The target was PutR, a transcriptional activator from Gammaproteobacteria: MRRLERDGFITGYVALADAALLNANTVAFIQVLLTNTSTENLRAFNREMRALAEVESCHMVAGGFDYLIKIRCADMQHYQRFLGEKLAAIPLVAQTHTYVVIEEVKSETAIPLDNVPR

The starting binder was a nanobody: QVQLQESGGGTVQPGGSLKLSCSAAPEPGGYILSIGWFRQAPGQEREFVAGIIWSNGRAYYADSVKGRFTISRDNAMNAVYLQMNSVKAEDTAVYYCAAKVLRTYYGFRDFEEYWGQGTQVTVSS

The site comprised a helical stretch of the target from M76 to A89, the loop through I90, P91 and V93, the strand from A94 to V100, and a nearby loop around T35. Initially, binder L33 in CDR1 and I53, S55 and Y60 in CDR2 met the helical stretch, and framework F48 lay against target P91. In CDR3, K100 hydrogen-bonded to the target backbone, and residues 108 to 111 followed the strand. Numbering is sequential along each chain rather than by an antibody scheme. All structures and binding effects were computed, and would need confirming by experiment.

## Variant 1: Y60->N/L102->V

Grafting Y60->N/L102->V onto the starting design loosened its predicted grip on the target. Y60 had covered target A89 and P91 and hydrogen-bonded to the A89 backbone, whereas the shorter asparagine only grazed them. V102 lost a marginal contact with target L83. Removing the ring was the likelier cause, though it was not tested alone.

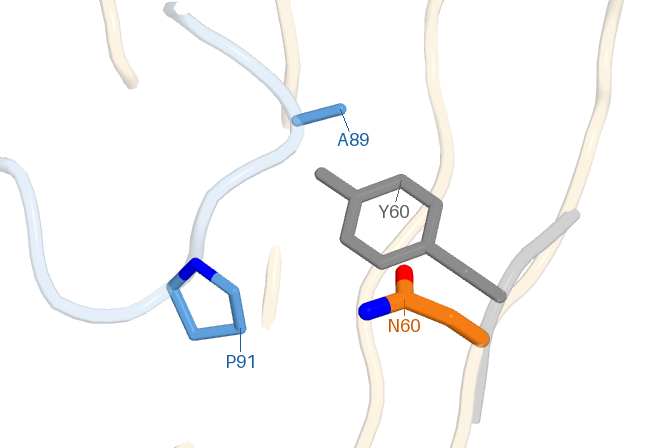
Y60->N beside target A89 and P91, with the old side chain gray, the new one orange and target residues blue. Throughout, dashed lines are the polar contacts of just the one model drawn; the discussion ignores those that don't recur across predictions.

## Variant 2: K100->H/Y105->F

For the K100->H/Y105->F variant, predicted binding strength shrank sharply, and no reliable pose emerged. K100 had hydrogen-bonded to the backbone of target A88, I90 and V93, while Y105 made no stable contact. Histidine probably lacked the reach and charge to engage those carbonyls.

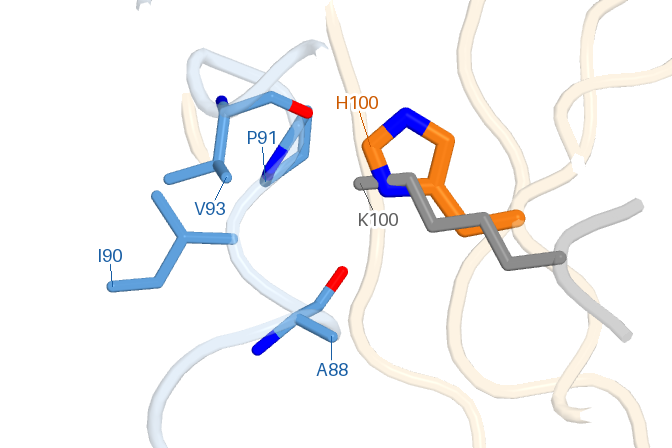
K100->H with target A88, I90, P91 and V93.

## Variant 3: I53->L

The I53->L mutant showed diminished binding in the model. Isoleucine had rested on target E85 and A89, but leucine kept only A89. The hydrogen bonds from binder S55 and Y60 also disappeared, suggesting that the altered branching unsettled CDR2.

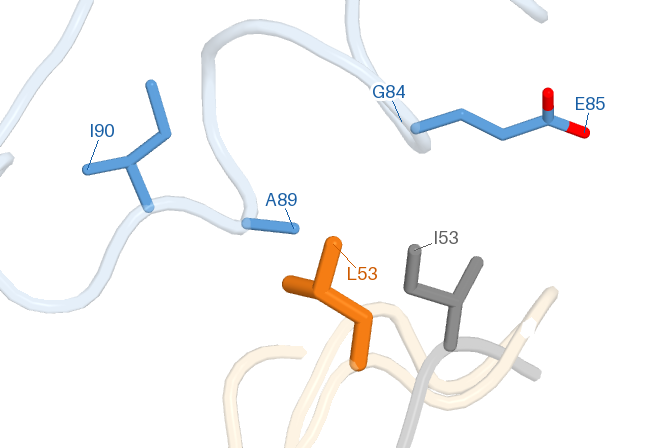
I53->L with target G84, E85, A89 and I90.

## Variant 4: S34->F

The S34->F replacement reduced predicted affinity. Serine had made no lasting contact, and phenylalanine reached target A89. However, binder Y60 lost its hold on A89 and P91, so in this pose the new ring may have displaced a more useful one.

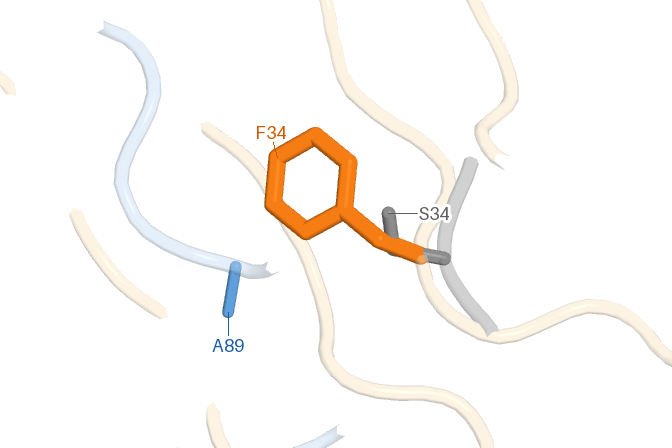
S34->F beside target A89.

## Variant 5: F108->Y

With F108->Y, the target was expected to be held about equally tightly. F108 had packed against target H97 and made a backbone hydrogen bond to it, while tyrosine merely brushed it. That contact apparently mattered little, and the starting design remained the running best.

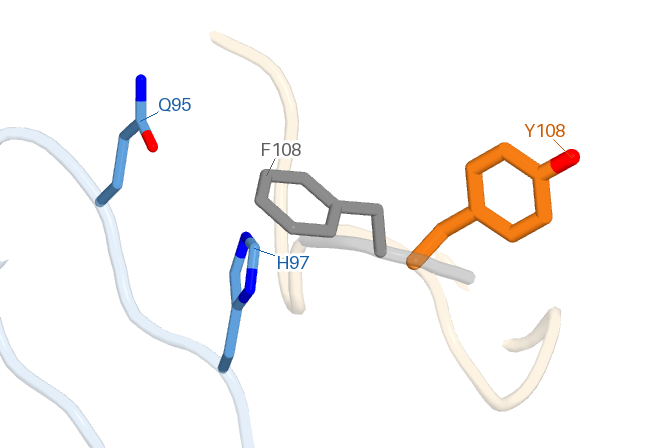
F108->Y with target Q95 and H97.

## Variant 6: Y60->N/K100->I

The computed verdict on Y60->N/K100->I was much worse binding, with no dependable pose. Isoleucine cannot donate lysine's side-chain hydrogen bonds to the target backbone. Since Y60->N had been less damaging in variant 1, losing K100 probably did much of the harm.

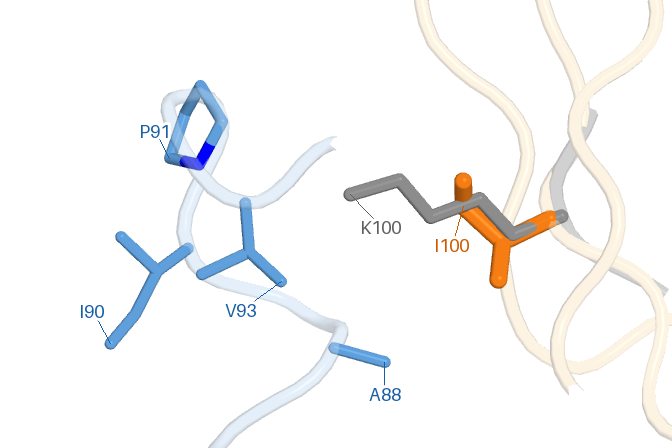
K100->I, laid onto the earlier design's pose, with target A88, I90, P91 and V93.

## Variant 7: W54->N/R109->Y

Grafting W54->N/R109->Y onto the running best improved its predicted grip, and both replacements were carried forward. The pose shifted. R109 had lain against target Q95, whereas Y109 packed on Y79, Q80 and L83 and hydrogen-bonded through its backbone to Y79. Binder F38, F108 and F111 gained target P91, V100 and L83 respectively, although Y60 lost its hydrogen bond and its P91 contact. Position 54 made no steady contact in either form, so the tyrosine, well suited to this partly hydrophobic helix face, was the more plausible contributor.

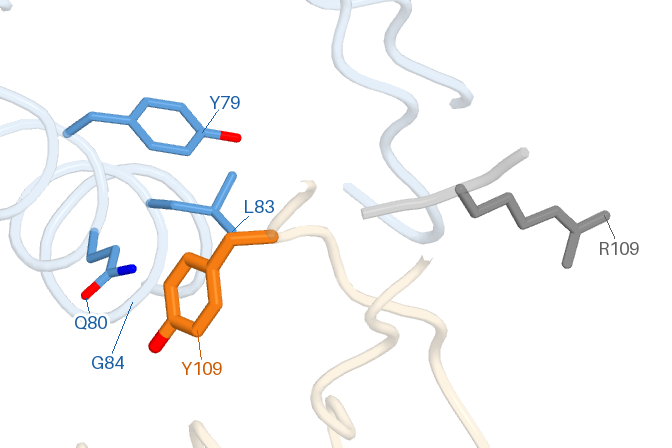
R109->Y, with the old binder laid onto the new pose, beside target Y79, Q80, L83 and G84.

## Variant 8: L33->M/S34->D

For L33->M/S34->D, modelled binding strength fell steeply and no pose could be assigned with confidence. L33 had packed against target G84 and A88, and S34 had skimmed A88. Aspartate may have brought charge too near this nonpolar patch and target E85, or flexible methionine may have fitted poorly.

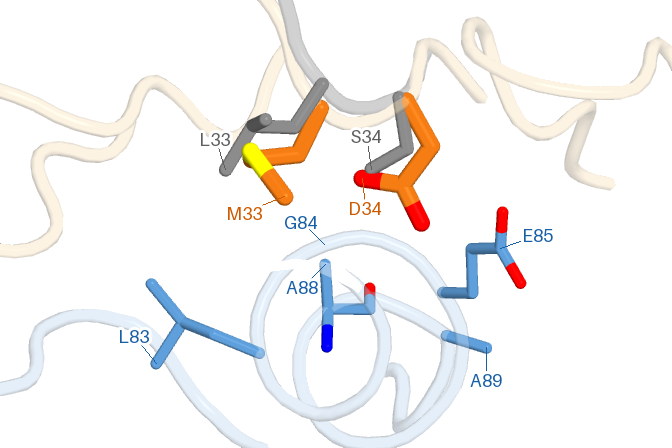
L33->M/S34->D, laid onto the earlier design's pose, with target L83, G84, E85, A88 and A89.

## Variant 9: S34->F/F108->I

The S34->F/F108->I mutant showed enhanced predicted binding and became the running best. F34 covered target A88 and A89, and I108 touched T98 as well as V100, which F108 had already reached. Binder I53 gained A88, and the G107 backbone bonded to target Q80. Unlike in variant 4, F34 cost Y60 nothing, perhaps because the pose had moved. The two replacements' contributions could not be separated.

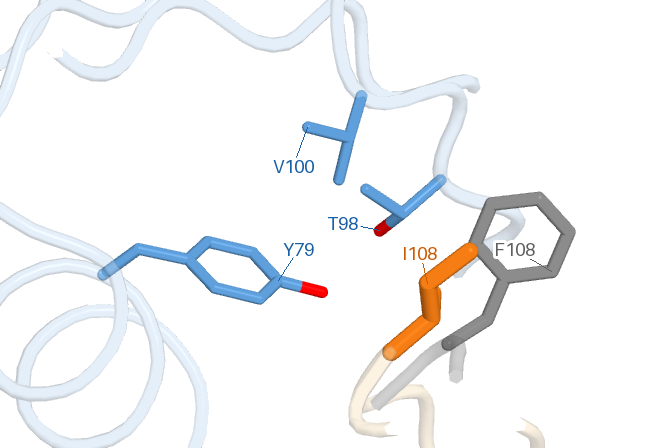
F108->I with target Y79, T98 and V100.

## Variant 10: F34->N/I108->F

The F34->N/I108->F replacements reduced computed affinity. N34 traded packing on target A88 and A89 for a hydrogen bond to the A88 backbone, and F108 kept only V100. Binder Y109 gained a bond to target Q80 but left L83, and the new I53 and G107 contacts vanished. The polar gains seemingly did not repay the lost packing.

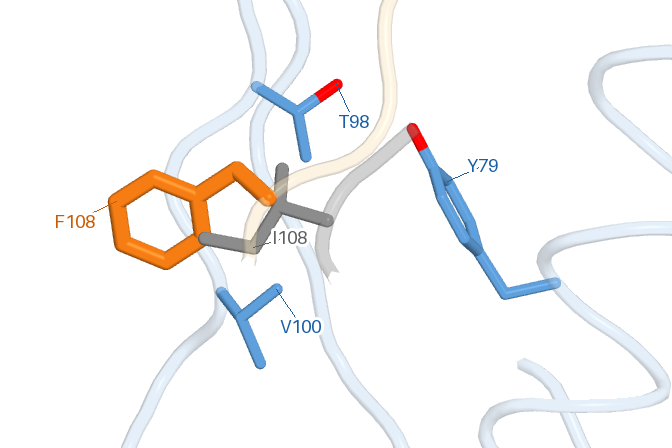
I108->F with target Y79, T98 and V100.

## Variant 11: I53->H/F111->Y

With I53->H/F111->Y, the target was expected to be held far more weakly. H53 bonded to the target G84 backbone but lost A88, and binder S55 lost its bond to E85. Y111 kept phenylalanine's contacts in the pocket between target L83, L87, A88 and residues 93 to 96, adding a bond to the L87 backbone. Burying polar groups may have cost more than these bonds returned.

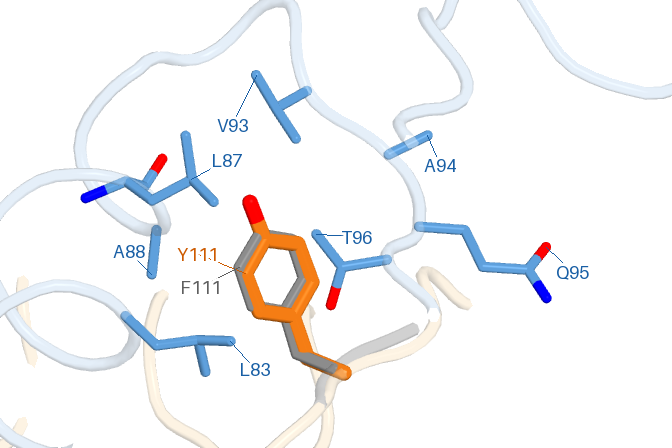
F111->Y with target L83, L87, A88 and V93 to T96.

## Variant 12: I108->E/Y109->I

Predicted binding for I108->E/Y109->I worsened greatly. E108 kept target V100 but lost T98, while I109 retained tyrosine's contacts with Y79, Q80, L83 and T98. Such modest changes explained little. A carboxylate beside valine or a smaller surface against the helix could have been responsible.

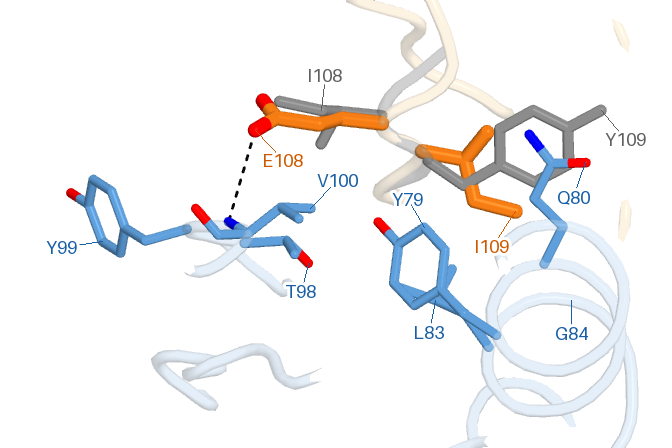
I108->E/Y109->I with target Y79, Q80, L83, G84, T98, Y99 and V100.

## Variant 13: E113->L

Grafting E113->L onto the running best tightened its modelled grip, and the replacement was retained. Leucine preserved the packing and backbone pairing with target A94 but gave up a hydrogen bond to T35, and binder F34 lost target A88. The contacts did not account for the gain, though an uncharged side chain may be easier to bury against alanine.

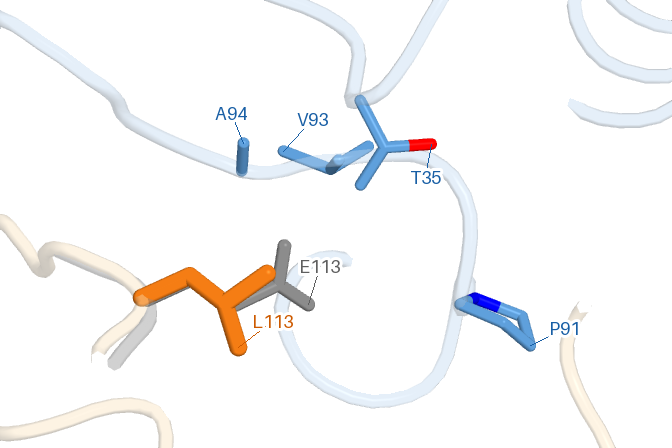
E113->L with target T35, P91, V93 and A94.

## Variant 14: F111->Y

For the F111->Y variant, predicted binding strength declined. The tyrosine again bonded to the target L87 backbone, but lost packing against L87 and Q95, and binder L33 left target A88. Made alone, this replacement suggested that the hydrophobic pocket accommodated a hydroxyl poorly, even with a bonding partner available.

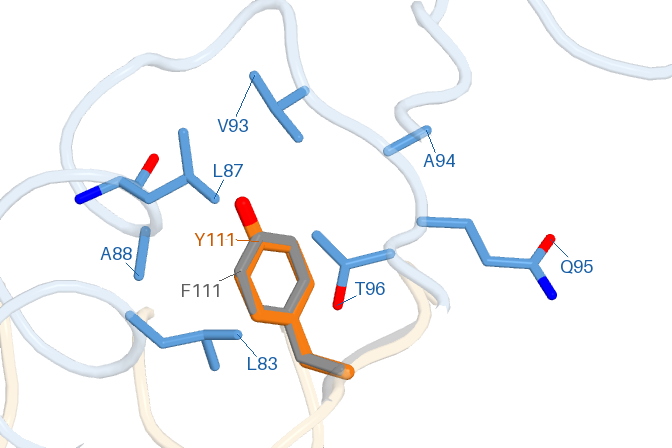
F111->Y among target L83, L87, A88 and V93 to T96.

## Variant 15: I53->R

The I53->R mutant roughly preserved computed binding and was not adopted. Isoleucine had packed on target E85, A88 and A89, whereas arginine only skirted E85 and A89, forming no salt bridge. Binder Y60 left A89, and F38 moved from target P91 to T35. Why these losses cost so little, when leucine had been harmful earlier, was unclear.

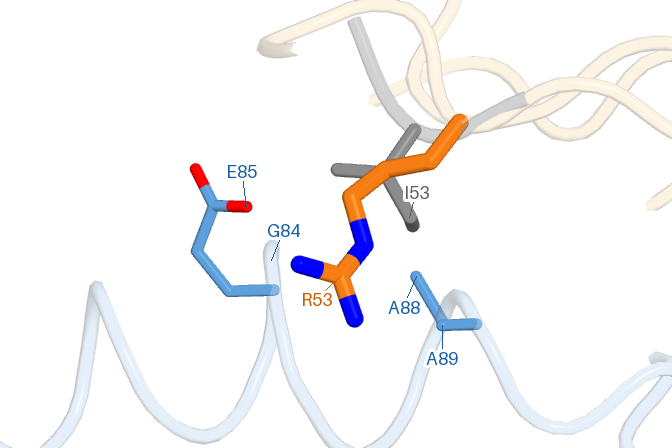
I53->R with target G84, E85, A88 and A89.

## Variant 16: D110->H/E112->L

The D110->H/E112->L replacements greatly reduced predicted affinity. D110 had hydrogen-bonded to target T96 and T98 and to the backbone of H97 and T98, but histidine merely rested on H97. Binder R103 also lost its bond to the T96 backbone. Position 112 kept its contact with target Q95, so the dismantled network around the aspartate was the likely cause.

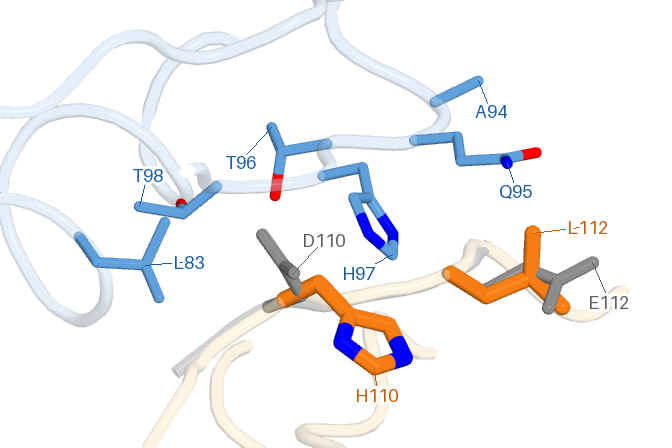
D110->H/E112->L with target L83 and A94 to T98.

## Variant 17: Y109->L/D110->G

With Y109->L/D110->G, the target was predicted to be held much more weakly. L109 kept its packing on target Y79 and backbone bond to T98, but lost Q80, L83 and the bond to Y79. Glycine made none of the aspartate's hydrogen bonds, and binder R103 again released target T96. Contacts with both helix and strand were weakened, so either replacement could have contributed.

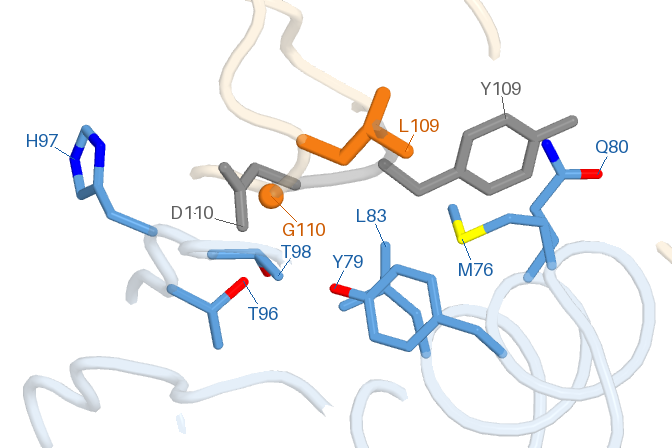
Y109->L/D110->G with target M76, Y79, Q80, L83 and T96 to T98.

## The final design and the target's preferences

The best design was variant 13, carrying S34->F/W54->N/F108->I/R109->Y/E113->L. It was predicted to bind far better than the start, through a confidently modelled interface.

Its sequence was: QVQLQESGGGTVQPGGSLKLSCSAAPEPGGYILFIGWFRQAPGQEREFVAGIINSNGRAYYADSVKGRFTISRDNAMNAVYLQMNSVKAEDTAVYYCAAKVLRTYYGIYDFELYWGQGTQVTVSS

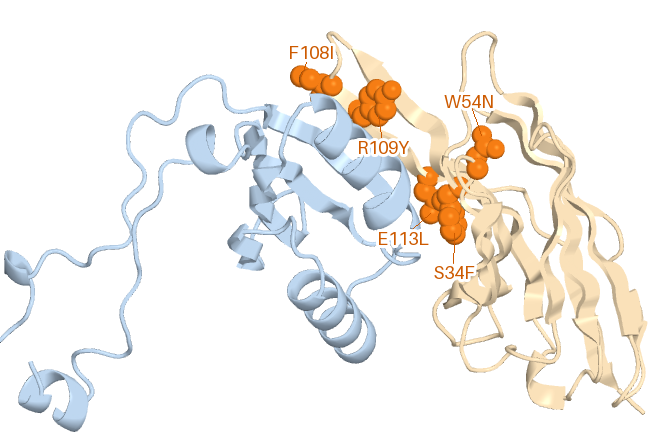
The final complex, with the target pale blue, the binder pale orange and side chains differing from the start as orange spheres.

The predictions favored an interface carried mainly by CDR3. Its polar anchors were binder K100, reaching the backbone of target A88, I90 and V93, and D110, bonding along T96 to T98. Every variant that replaced either fared far worse, although each included a second replacement. Around them, the models favored phenylalanine at 111 in the hydrophobic pocket, tyrosine at 109 against target Y79, Q80 and L83, isoleucine at 108 over T98 and V100, and leucine at 113 beside A94. Binder L33, F34, I53 and Y60 supplied largely nonpolar cover for the helix from G84 to A89, with F34 favored only alongside I108 after the pose shifted.

The predictions argued against a hydroxyl at 111, leucine at 53 and, less certainly, acidic residues at 34 or 108. More broadly, they disfavored giving up close nonpolar packing for an isolated new hydrogen bond.